Mutating an antibody Fv against a short subunit dehydrogenase

The target was a short subunit dehydrogenase from Muricomes intestini, possibly just one domain of it. Its site spanned helices, strands and loops, and mixed charged and polar side chains with a few hydrophobic ones. All structures and binding effects described here were computed, and none was measured.

Target sequence: MKTMLIAGAGKGLGLSLAKAFGKEGFQIALIARNEEKLQSMVKELQDQGIEASYYPADLTKKEAVENAVADIKEKYGSIDVLELSPVPTTAPPRHSGECYGGKCYGAL

Starting Fv: VH: EVQLQESGPSLVKPSQTLSLTCSVTGDSITSNYASWIRKFPGNKLEYMGYINYSGFTYYHPSLKSRISITRDTSKNQHYLQLSSVTTEDTATYYCANRHLQYWGEGTLVTVSA VL: DIVLTQSPATLSVTPGDSVSLSCRASQSVGTDIHWYQQKSHESPRLLIKYISKSVSGIPSRFSGSGSGTDFTLSINSVETEDFGMYFCQQGQFSPSTFGGGTKLEIK

Here is the predicted structure of the unmutated complex.
Amino acid sequence: MKTMLIAGAGKGLGLSLAKAFGKEGFQIALIARNEEKLQSMVKELQDQGIEASYYPADLTKKEAVENAVADIKEKYGSIDVLELSPVPTTAPPRHSGECYGGKCYGAL
Amino acid sequence: EVQLQESGPSLVKPSQTLSLTCSVTGDSITSNYASWIRKFPGNKLEYMGYINYSGFTYYHPSLKSRISITRDTSKNQHYLQLSSVTTEDTATYYCANRHLQYWGEGTLVTVSA
Amino acid sequence: DIVLTQSPATLSVTPGDSVSLSCRASQSVGTDIHWYQQKSHESPRLLIKYISKSVSGIPSRFSGSGSGTDFTLSINSVETEDFGMYFCQQGQFSPSTFGGGTKLEIK
Repeated sequence: MKTMLIAGAGKGLGLSLAKAFGKEGFQIALIARNEEKLQSMVKELQDQGIEASYYPADLTKKEAVENAVADIKEKYGSIDVLELSPVPTTAPPRHSGECYGGKCYGAL
Repeated sequence: EVQLQESGPSLVKPSQTLSLTCSVTGDSITSNYASWIRKFPGNKLEYMGYINYSGFTYYHPSLKSRISITRDTSKNQHYLQLSSVTTEDTATYYCANRHLQYWGEGTLVTVSA
Repeated sequence: DIVLTQSPATLSVTPGDSVSLSCRASQSVGTDIHWYQQKSHESPRLLIKYISKSVSGIPSRFSGSGSGTDFTLSINSVETEDFGMYFCQQGQFSPSTFGGGTKLEIK
């Protein structure tokens, strides 16, 4: 079973992509800061029969991202697709590693 | 091999603050969650909260006004503080890693006048 | 909070019997169900992670299965060192919760 990671996940485009890939049989891993939003998104995916998990982490910290990725691999085995979602429209873009339009250029 | 060990008082008076230390060897606490779990008389386990590798904390809602989980990465230790304790806080307290694979030995804390 | 209901509360068996312990969740918890053994005056020991994944150092007679809200720990040919308490735990949603336990005892 293939796994999609969405880093910087929010309820807009990120959740819509998670649903689209989840319907194709992907397991969904969500990394973002806000645990309550993440739980809501995972519950919505589960209600549609999609396997999903969340990982609260500060995406600006390399070690935190590496540890979250290790957790995802522990549960799901591999990460086959990566999507880096933009920050919410009410907040300014973050520093290096920032994404626009739901796409980022740069490796994990 | 990862090892965890709890330390702190075994007796605390009502209304005081319970303070416990978890010392970790064999792994860095910045690469793992640091979790606290307690077991009440009668075998009920409660996940109290964690501090994760980003320093983010999660606290059980019933404890949120009284609990603090912190860490000192230079000492490879994490800490539990539970304020305003009552006899209902009498339990065996465990620290554990993020997947609850490695547990400390546990320490019984009795809250009694 | 997600409630995990374990049954039976006590299971009396003879060594060599094969047994199944039940854990039911009050809502779906995905695959984030784990099983622990706890003997008197010891810390919990992780037996099975993520429904059915093996844990290093755990005898192969322990296995897990299930999906959705219904999960099972199976012990094939119980040995005398297996008697004790067994807990399930969900980590899908905070707060993480544990079941009330099943005591496995000698008949």

HC and LC mark the antibody's heavy and light chains, and residues without either label belong to the target. Numbering runs sequentially along each chain rather than by an antibody scheme. Each design was built on the current lead and compared with it, beginning with the starting Fv.

The first design combined HC F56W and LC Y50S. HC F56, in CDR-H2, had packed against R33, P56, A57 and D58, and LC Y50, in CDR-L2, against E74 and K75. On this prediction, the pair would make binding much weaker. Tryptophan kept the same neighbours, but serine made no steady contact, and packing by HC S54 on A57 and LC F93 on Q39 disappeared. Crowding by the larger ring or loss of the tyrosine could have been responsible.

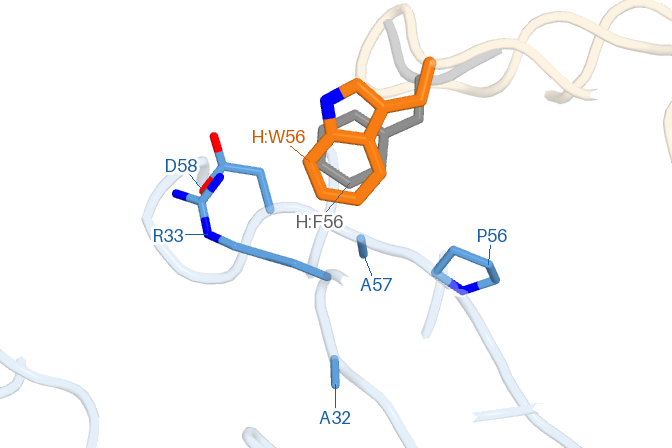
HC F56W beside R33, P56, A57 and D58, with the old side chain gray, the new one orange and target residues blue. Each close-up shows one of several predicted models, with close polar atoms joined by dashes; the text follows the consensus of the predictions, so the two can differ.

HC Y53R and LC Q92S came next. HC Y53 had lain against helix residues A64, N67 and A68 and hydrogen-bonded to D71. LC Q92, in CDR-L3, had packed on Q46 and bonded to K75 and the A52 backbone. The predicted outcome was a loss of binding. Arginine bonded only to N67, serine merely grazed Y54, and although HC H99 gained a bond to E74, three other HC contacts vanished. Both replacements gave up several interactions, so either could have contributed.

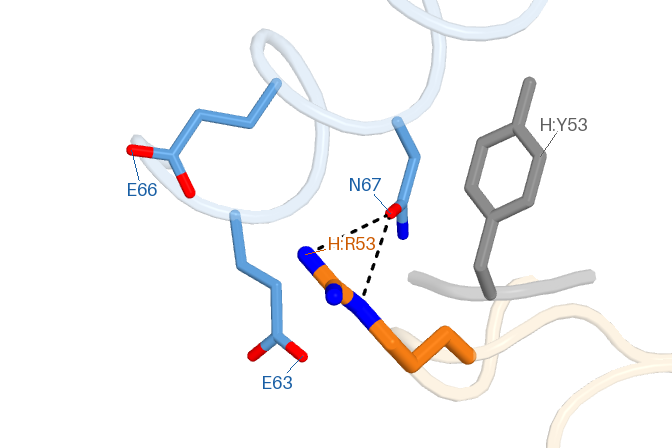
HC Y53R near E63, E66 and N67, with the old binder overlaid on the new pose.

Another design paired HC H99A, in CDR-H3, with LC I33L, in CDR-L1. The histidine had hydrogen-bonded to D71, while the isoleucine had no steady target contact. The modelled hold on the target became tighter, and this design became the current lead. Neither new residue touched the target consistently, so the contacts did not explain the gain, and neither mutation could be credited alone.

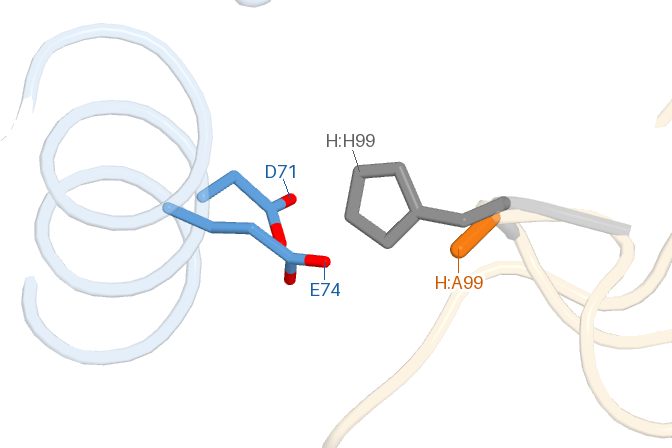
HC H99A with D71 and E74.

HC F56L replaced the ring lying on R33, P56, A57 and D58 with a smaller, branched side chain. By this prediction, binding would be about the same, so the lead was kept. Leucine packed only on P56, and HC S54 lost its packing on A57. A modest hydrophobic contact with the proline was apparently enough.

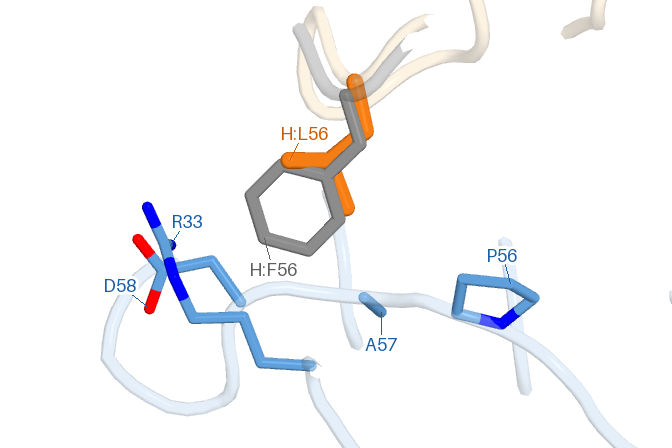
HC F56L with R33, P56, A57 and D58.

HC F56Y added a hydroxyl to that same ring. The computed result was a loss of binding. Tyrosine packed on and bonded to R33 but left the other three residues. LC K49 gained packing on E74, while HC T30, HC Y53 and HC Y58 each lost a contact. Since leucine had been tolerated, the hydroxyl may have drawn the ring off P56 and shifted its neighbours.

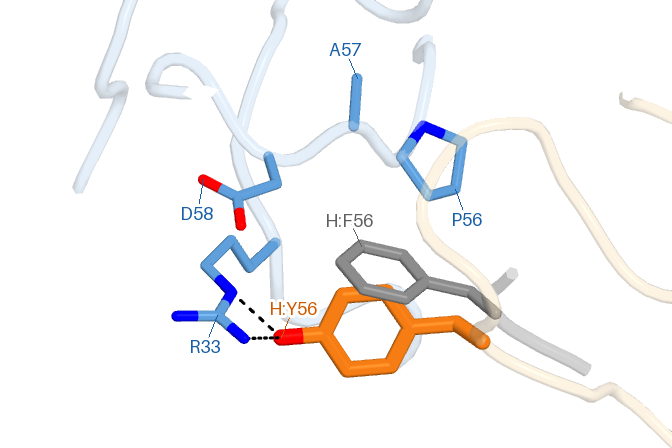
HC F56Y with R33, P56, A57 and D58.

HC R98K altered a CDR-H3 arginine that packed on Y55 and formed a salt bridge with D71. The predicted hold was neither tighter nor looser, and the mutation was not adopted. Lysine kept the bridge without the packing, suggesting that the positive charge mattered more than the shape carrying it.

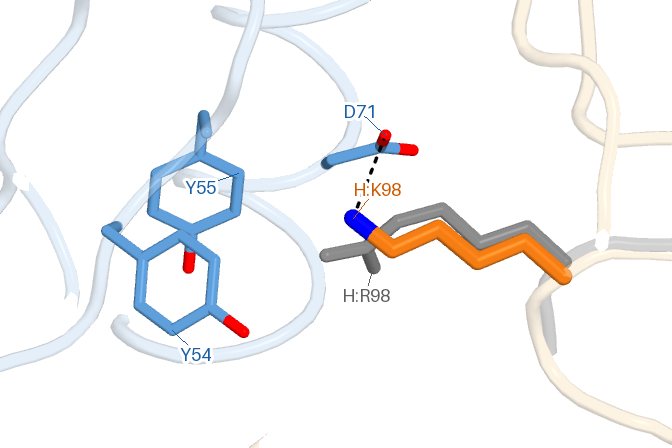
HC R98K with Y54, Y55 and D71.

LC K49V changed a framework lysine that made a salt bridge with E74. On this prediction, it would weaken binding greatly. Valine, short and uncharged, made no steady target contact. The lost charge pair was the likely cause, a reminder that framework residues can belong to an interface.

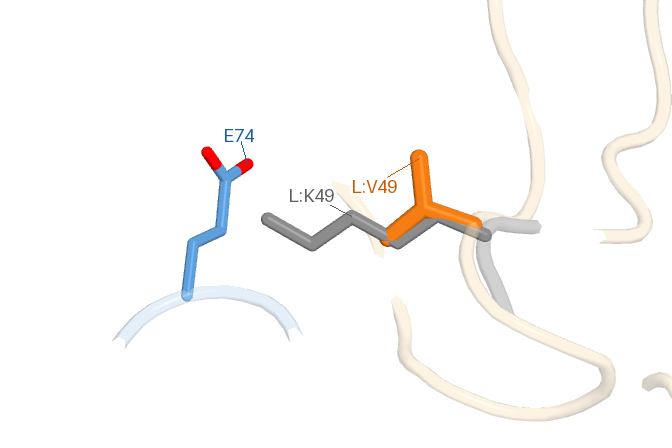
LC K49V with E74.

HC Y53W enlarged the ring that rested on A64, N67 and A68 and bonded to D71. The modelled outcome was a loss of binding. Tryptophan retained all those contacts and also packed on D71, so the contacts offered no clear explanation. The bulkier ring may have fitted the helix surface less comfortably.

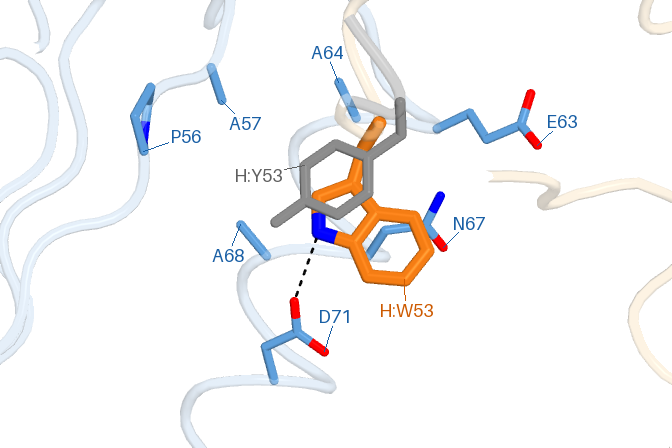
HC Y53W with A64, N67, A68, D71 and nearby target residues.

LC K53R exchanged a CDR-L2 lysine that hydrogen-bonded to the backbone of E74 and K75. The computed hold tightened, and the mutation joined the current lead. Arginine bonded to the same two residues. Its guanidinium group offers more hydrogen-bond donors, which may have suited backbone carbonyls at the end of a helix.

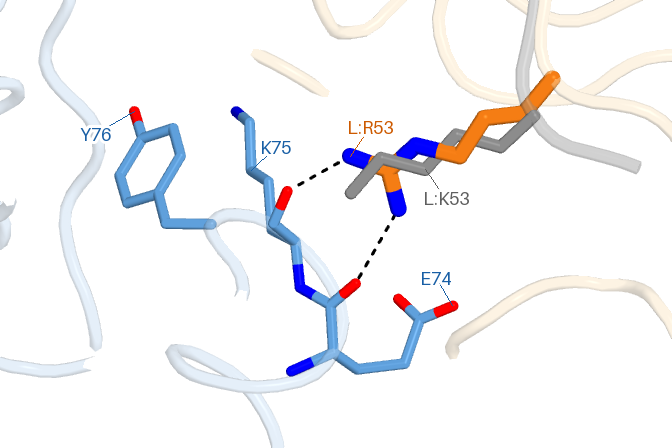
LC K53R with E74, K75 and Y76.

LC T31R replaced a CDR-L1 threonine that packed on E51 and bonded to it through both side chain and backbone. This was predicted to make binding much weaker. The model could not place the variant reliably, leaving its contacts unknown. Arginine might seem a natural partner for glutamate, but it was perhaps too long for so close an approach.

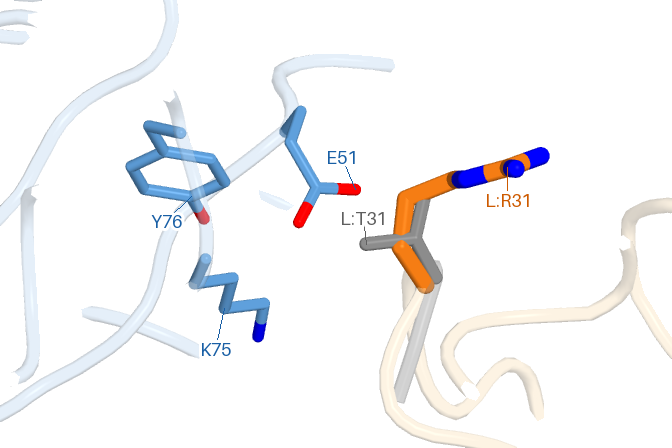
LC T31R near E51, K75 and Y76, with the variant overlaid on the earlier design's pose.

LC D32P changed the adjacent aspartate, which packed on K75 and formed a salt bridge with it. The predicted outcome was a large loss of binding. Again, no trustworthy arrangement of the complex emerged. Proline removes the charge and restricts the backbone, and either effect could have upset CDR-L1.

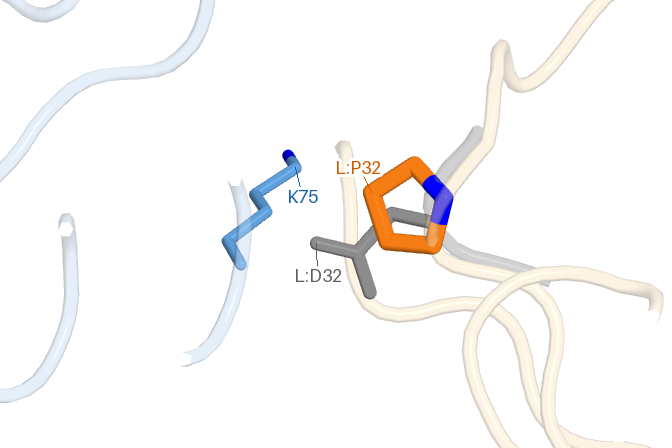
LC D32P with K75.

HC T30N was tried with LC F93I. HC T30, in CDR-H1, had bonded to E63 and, through its backbone, to N67. LC F93, in CDR-L3, had covered helix residues Q39, V42, K43 and Q46. The modelled hold became far looser. Asparagine made no steady contact, and isoleucine only brushed Q39, V42 and Y54. HC Y53 traded packing on A68 for D71, and HC F56 left P56. With both chains affected, the cost could not be assigned to one mutation.

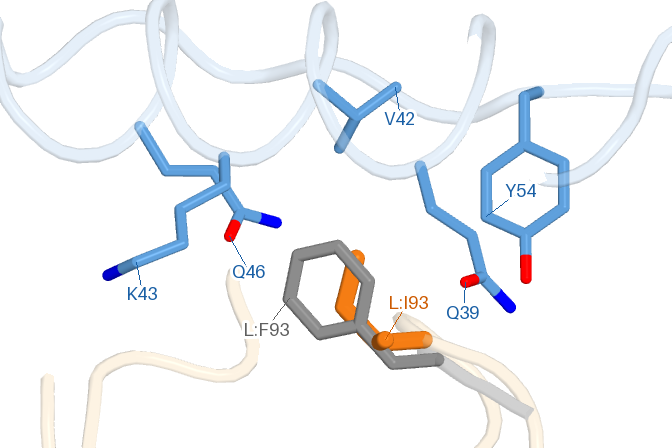
LC F93I with Q39, V42, K43, Q46 and Y54.

HC S31T and LC F93L changed a serine that only skimmed N67 and that same helix-covering phenylalanine. On this prediction, they would make binding weaker. Threonine stayed peripheral, leucine packed only on Q39, and contacts from HC T30 to E63 and HC Y53 to A64 were lost. Both aliphatic replacements for LC F93 covered less helix, hinting that a broad ring suited it, although neither was tested alone.

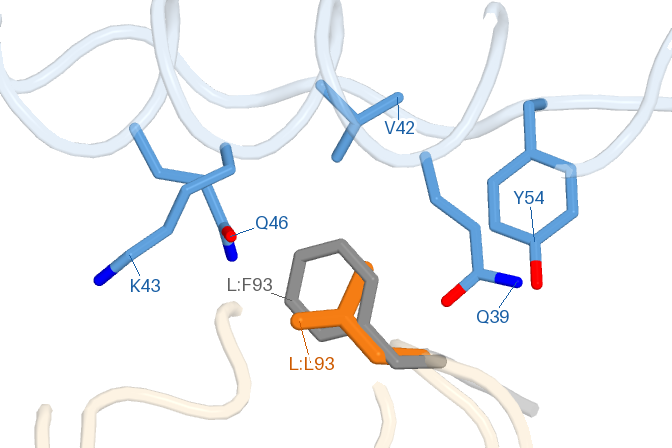
LC F93L with Q39, V42, K43, Q46 and Y54.

HC N52I replaced a CDR-H2 asparagine that hydrogen-bonded to the P56 backbone. The computed outcome was a loss of binding. Isoleucine, whose side chain cannot make that bond, had no steady contact. HC T30 also lost both its bonds and HC Y53 its packing on N67, so the asparagine probably helped position the surrounding loops.

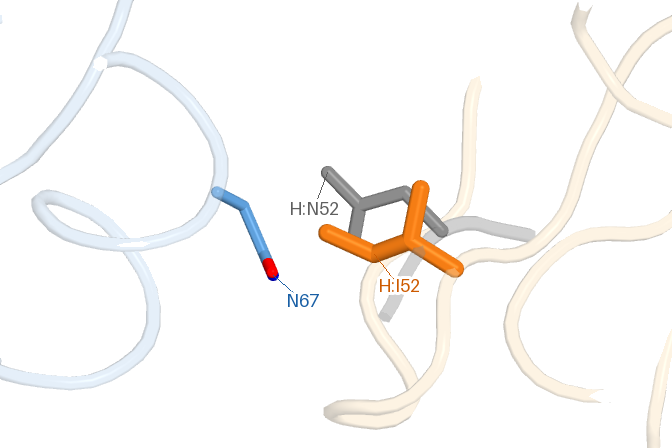
HC N52I near N67, with the old binder overlaid on the new pose.

LC S94M changed a CDR-L3 serine that hydrogen-bonded to E35 and Y54. The predicted hold grew tighter, and the mutation was carried into the current lead. Methionine packed on E35 and bonded to Q39 through its backbone. HC Y50 also gained packing on E35, and LC S28 and LC Q92 gained bonds to Q46, while HC T30 lost its bond to E63. The flexible side chain may have covered glutamate's carbon stem and settled the light chain against the helix.

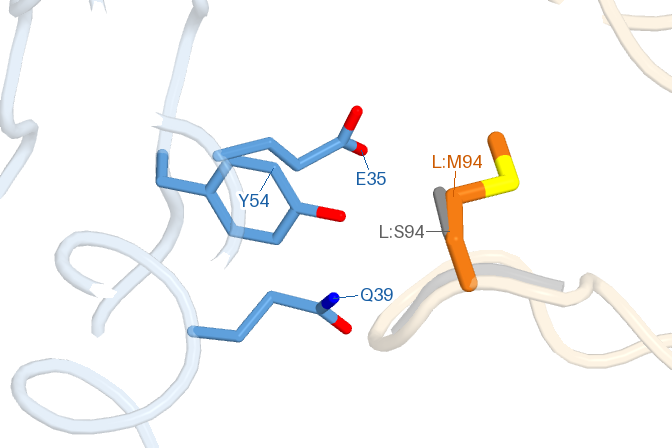
LC S94M with E35, Q39 and Y54.

LC Y50F removed the hydroxyl from a ring that packed on K75. By this prediction, binding would hardly differ, and the lead stayed unchanged. Phenylalanine packed on both E74 and K75. The hydroxyl therefore seemed dispensable, and the earlier serine design, which also carried HC F56W, fitted a role for the ring without proving it.

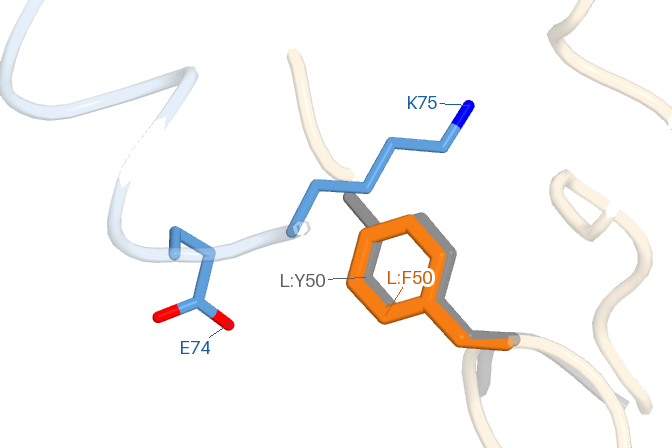
LC Y50F with E74 and K75.

HC S54T added a methyl group to a CDR-H2 serine that packed on A57 and bonded to the D58 backbone. The modelled outcome was a large loss of binding. Threonine gave up both contacts and packed on A64 instead. LC M94 gained a backbone bond to Y54, but both recently acquired bonds to Q46 disappeared. There was probably too little room for a branched side chain.

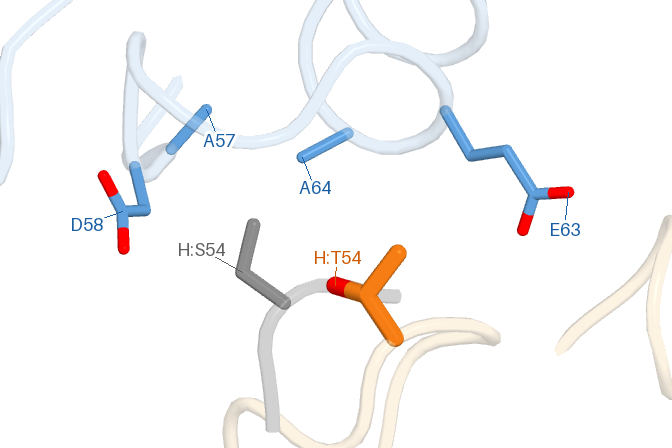
HC S54T with A57, D58, E63 and A64.

LC S28Q was combined with LC D32E. The serine had bonded to Q46 through its backbone, and the aspartate had formed the salt bridge with K75. The computed hold was essentially unchanged, so neither mutation was kept. Both interactions survived, glutamate added packing on K75, and LC G30 gained a backbone bond to Q46, while LC Q92 lost its bond to K75. Unlike proline, glutamate preserved the charge, which probably helped.

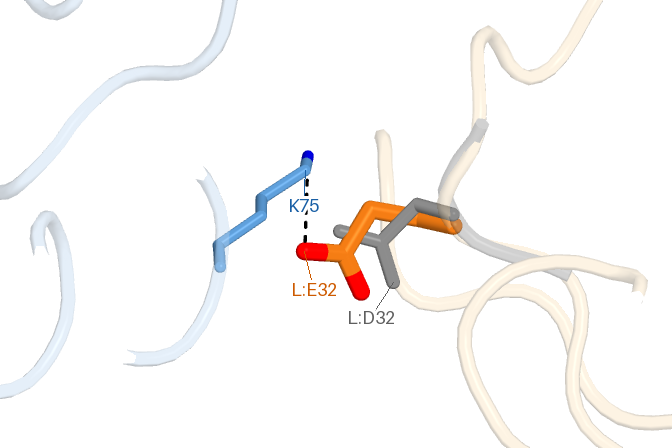
LC D32E with K75.

The best design overall carried HC H99A, LC I33L, LC K53R and LC S94M. It was predicted to bind far better than the starting Fv, with a confidently modelled interface.

Final Fv: VH: EVQLQESGPSLVKPSQTLSLTCSVTGDSITSNYASWIRKFPGNKLEYMGYINYSGFTYYHPSLKSRISITRDTSKNQHYLQLSSVTTEDTATYYCANRALQYWGEGTLVTVSA VL: DIVLTQSPATLSVTPGDSVSLSCRASQSVGTDLHWYQQKSHESPRLLIKYISRSVSGIPSRFSGSGSGTDFTLSINSVETEDFGMYFCQQGQFMPSTFGGGTKLEIK

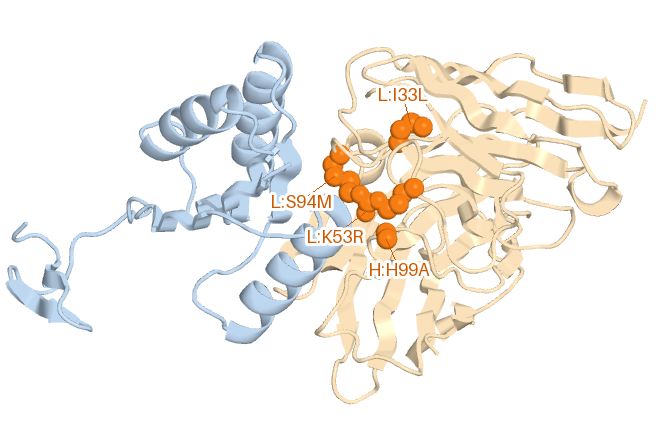
The whole final complex, with the target pale blue, the binder pale orange and side chains differing from the start as orange spheres.

Along the target helix bearing D71, E74 and K75, the predictions favored complementary charges: a positive residue at HC position 98, lysine at LC 49 and an acid at LC 32. They preferred arginine at LC 53 for the backbone bonds and accepted either tyrosine or phenylalanine at LC 50. Around P56 to D58 and the neighbouring helix, they favored small polar residues at HC N52 and HC S54, the ring of HC Y53, and phenylalanine or leucine at HC 56. From E35 to Q46, they favored methionine at LC 94 and, less certainly, keeping LC Q92 and LC F93. Alanine at HC 99 and leucine at LC 33 were supported only as a pair.

The predictions argued against removing the charge at LC 49, putting proline at LC 32 or replacing the hydrogen-bonding HC N52 with a hydrophobic residue. They also disfavored extra bulk at HC 53, 54 and 56 and at LC 31, even when the larger side chain offered a new contact or an attractive charge.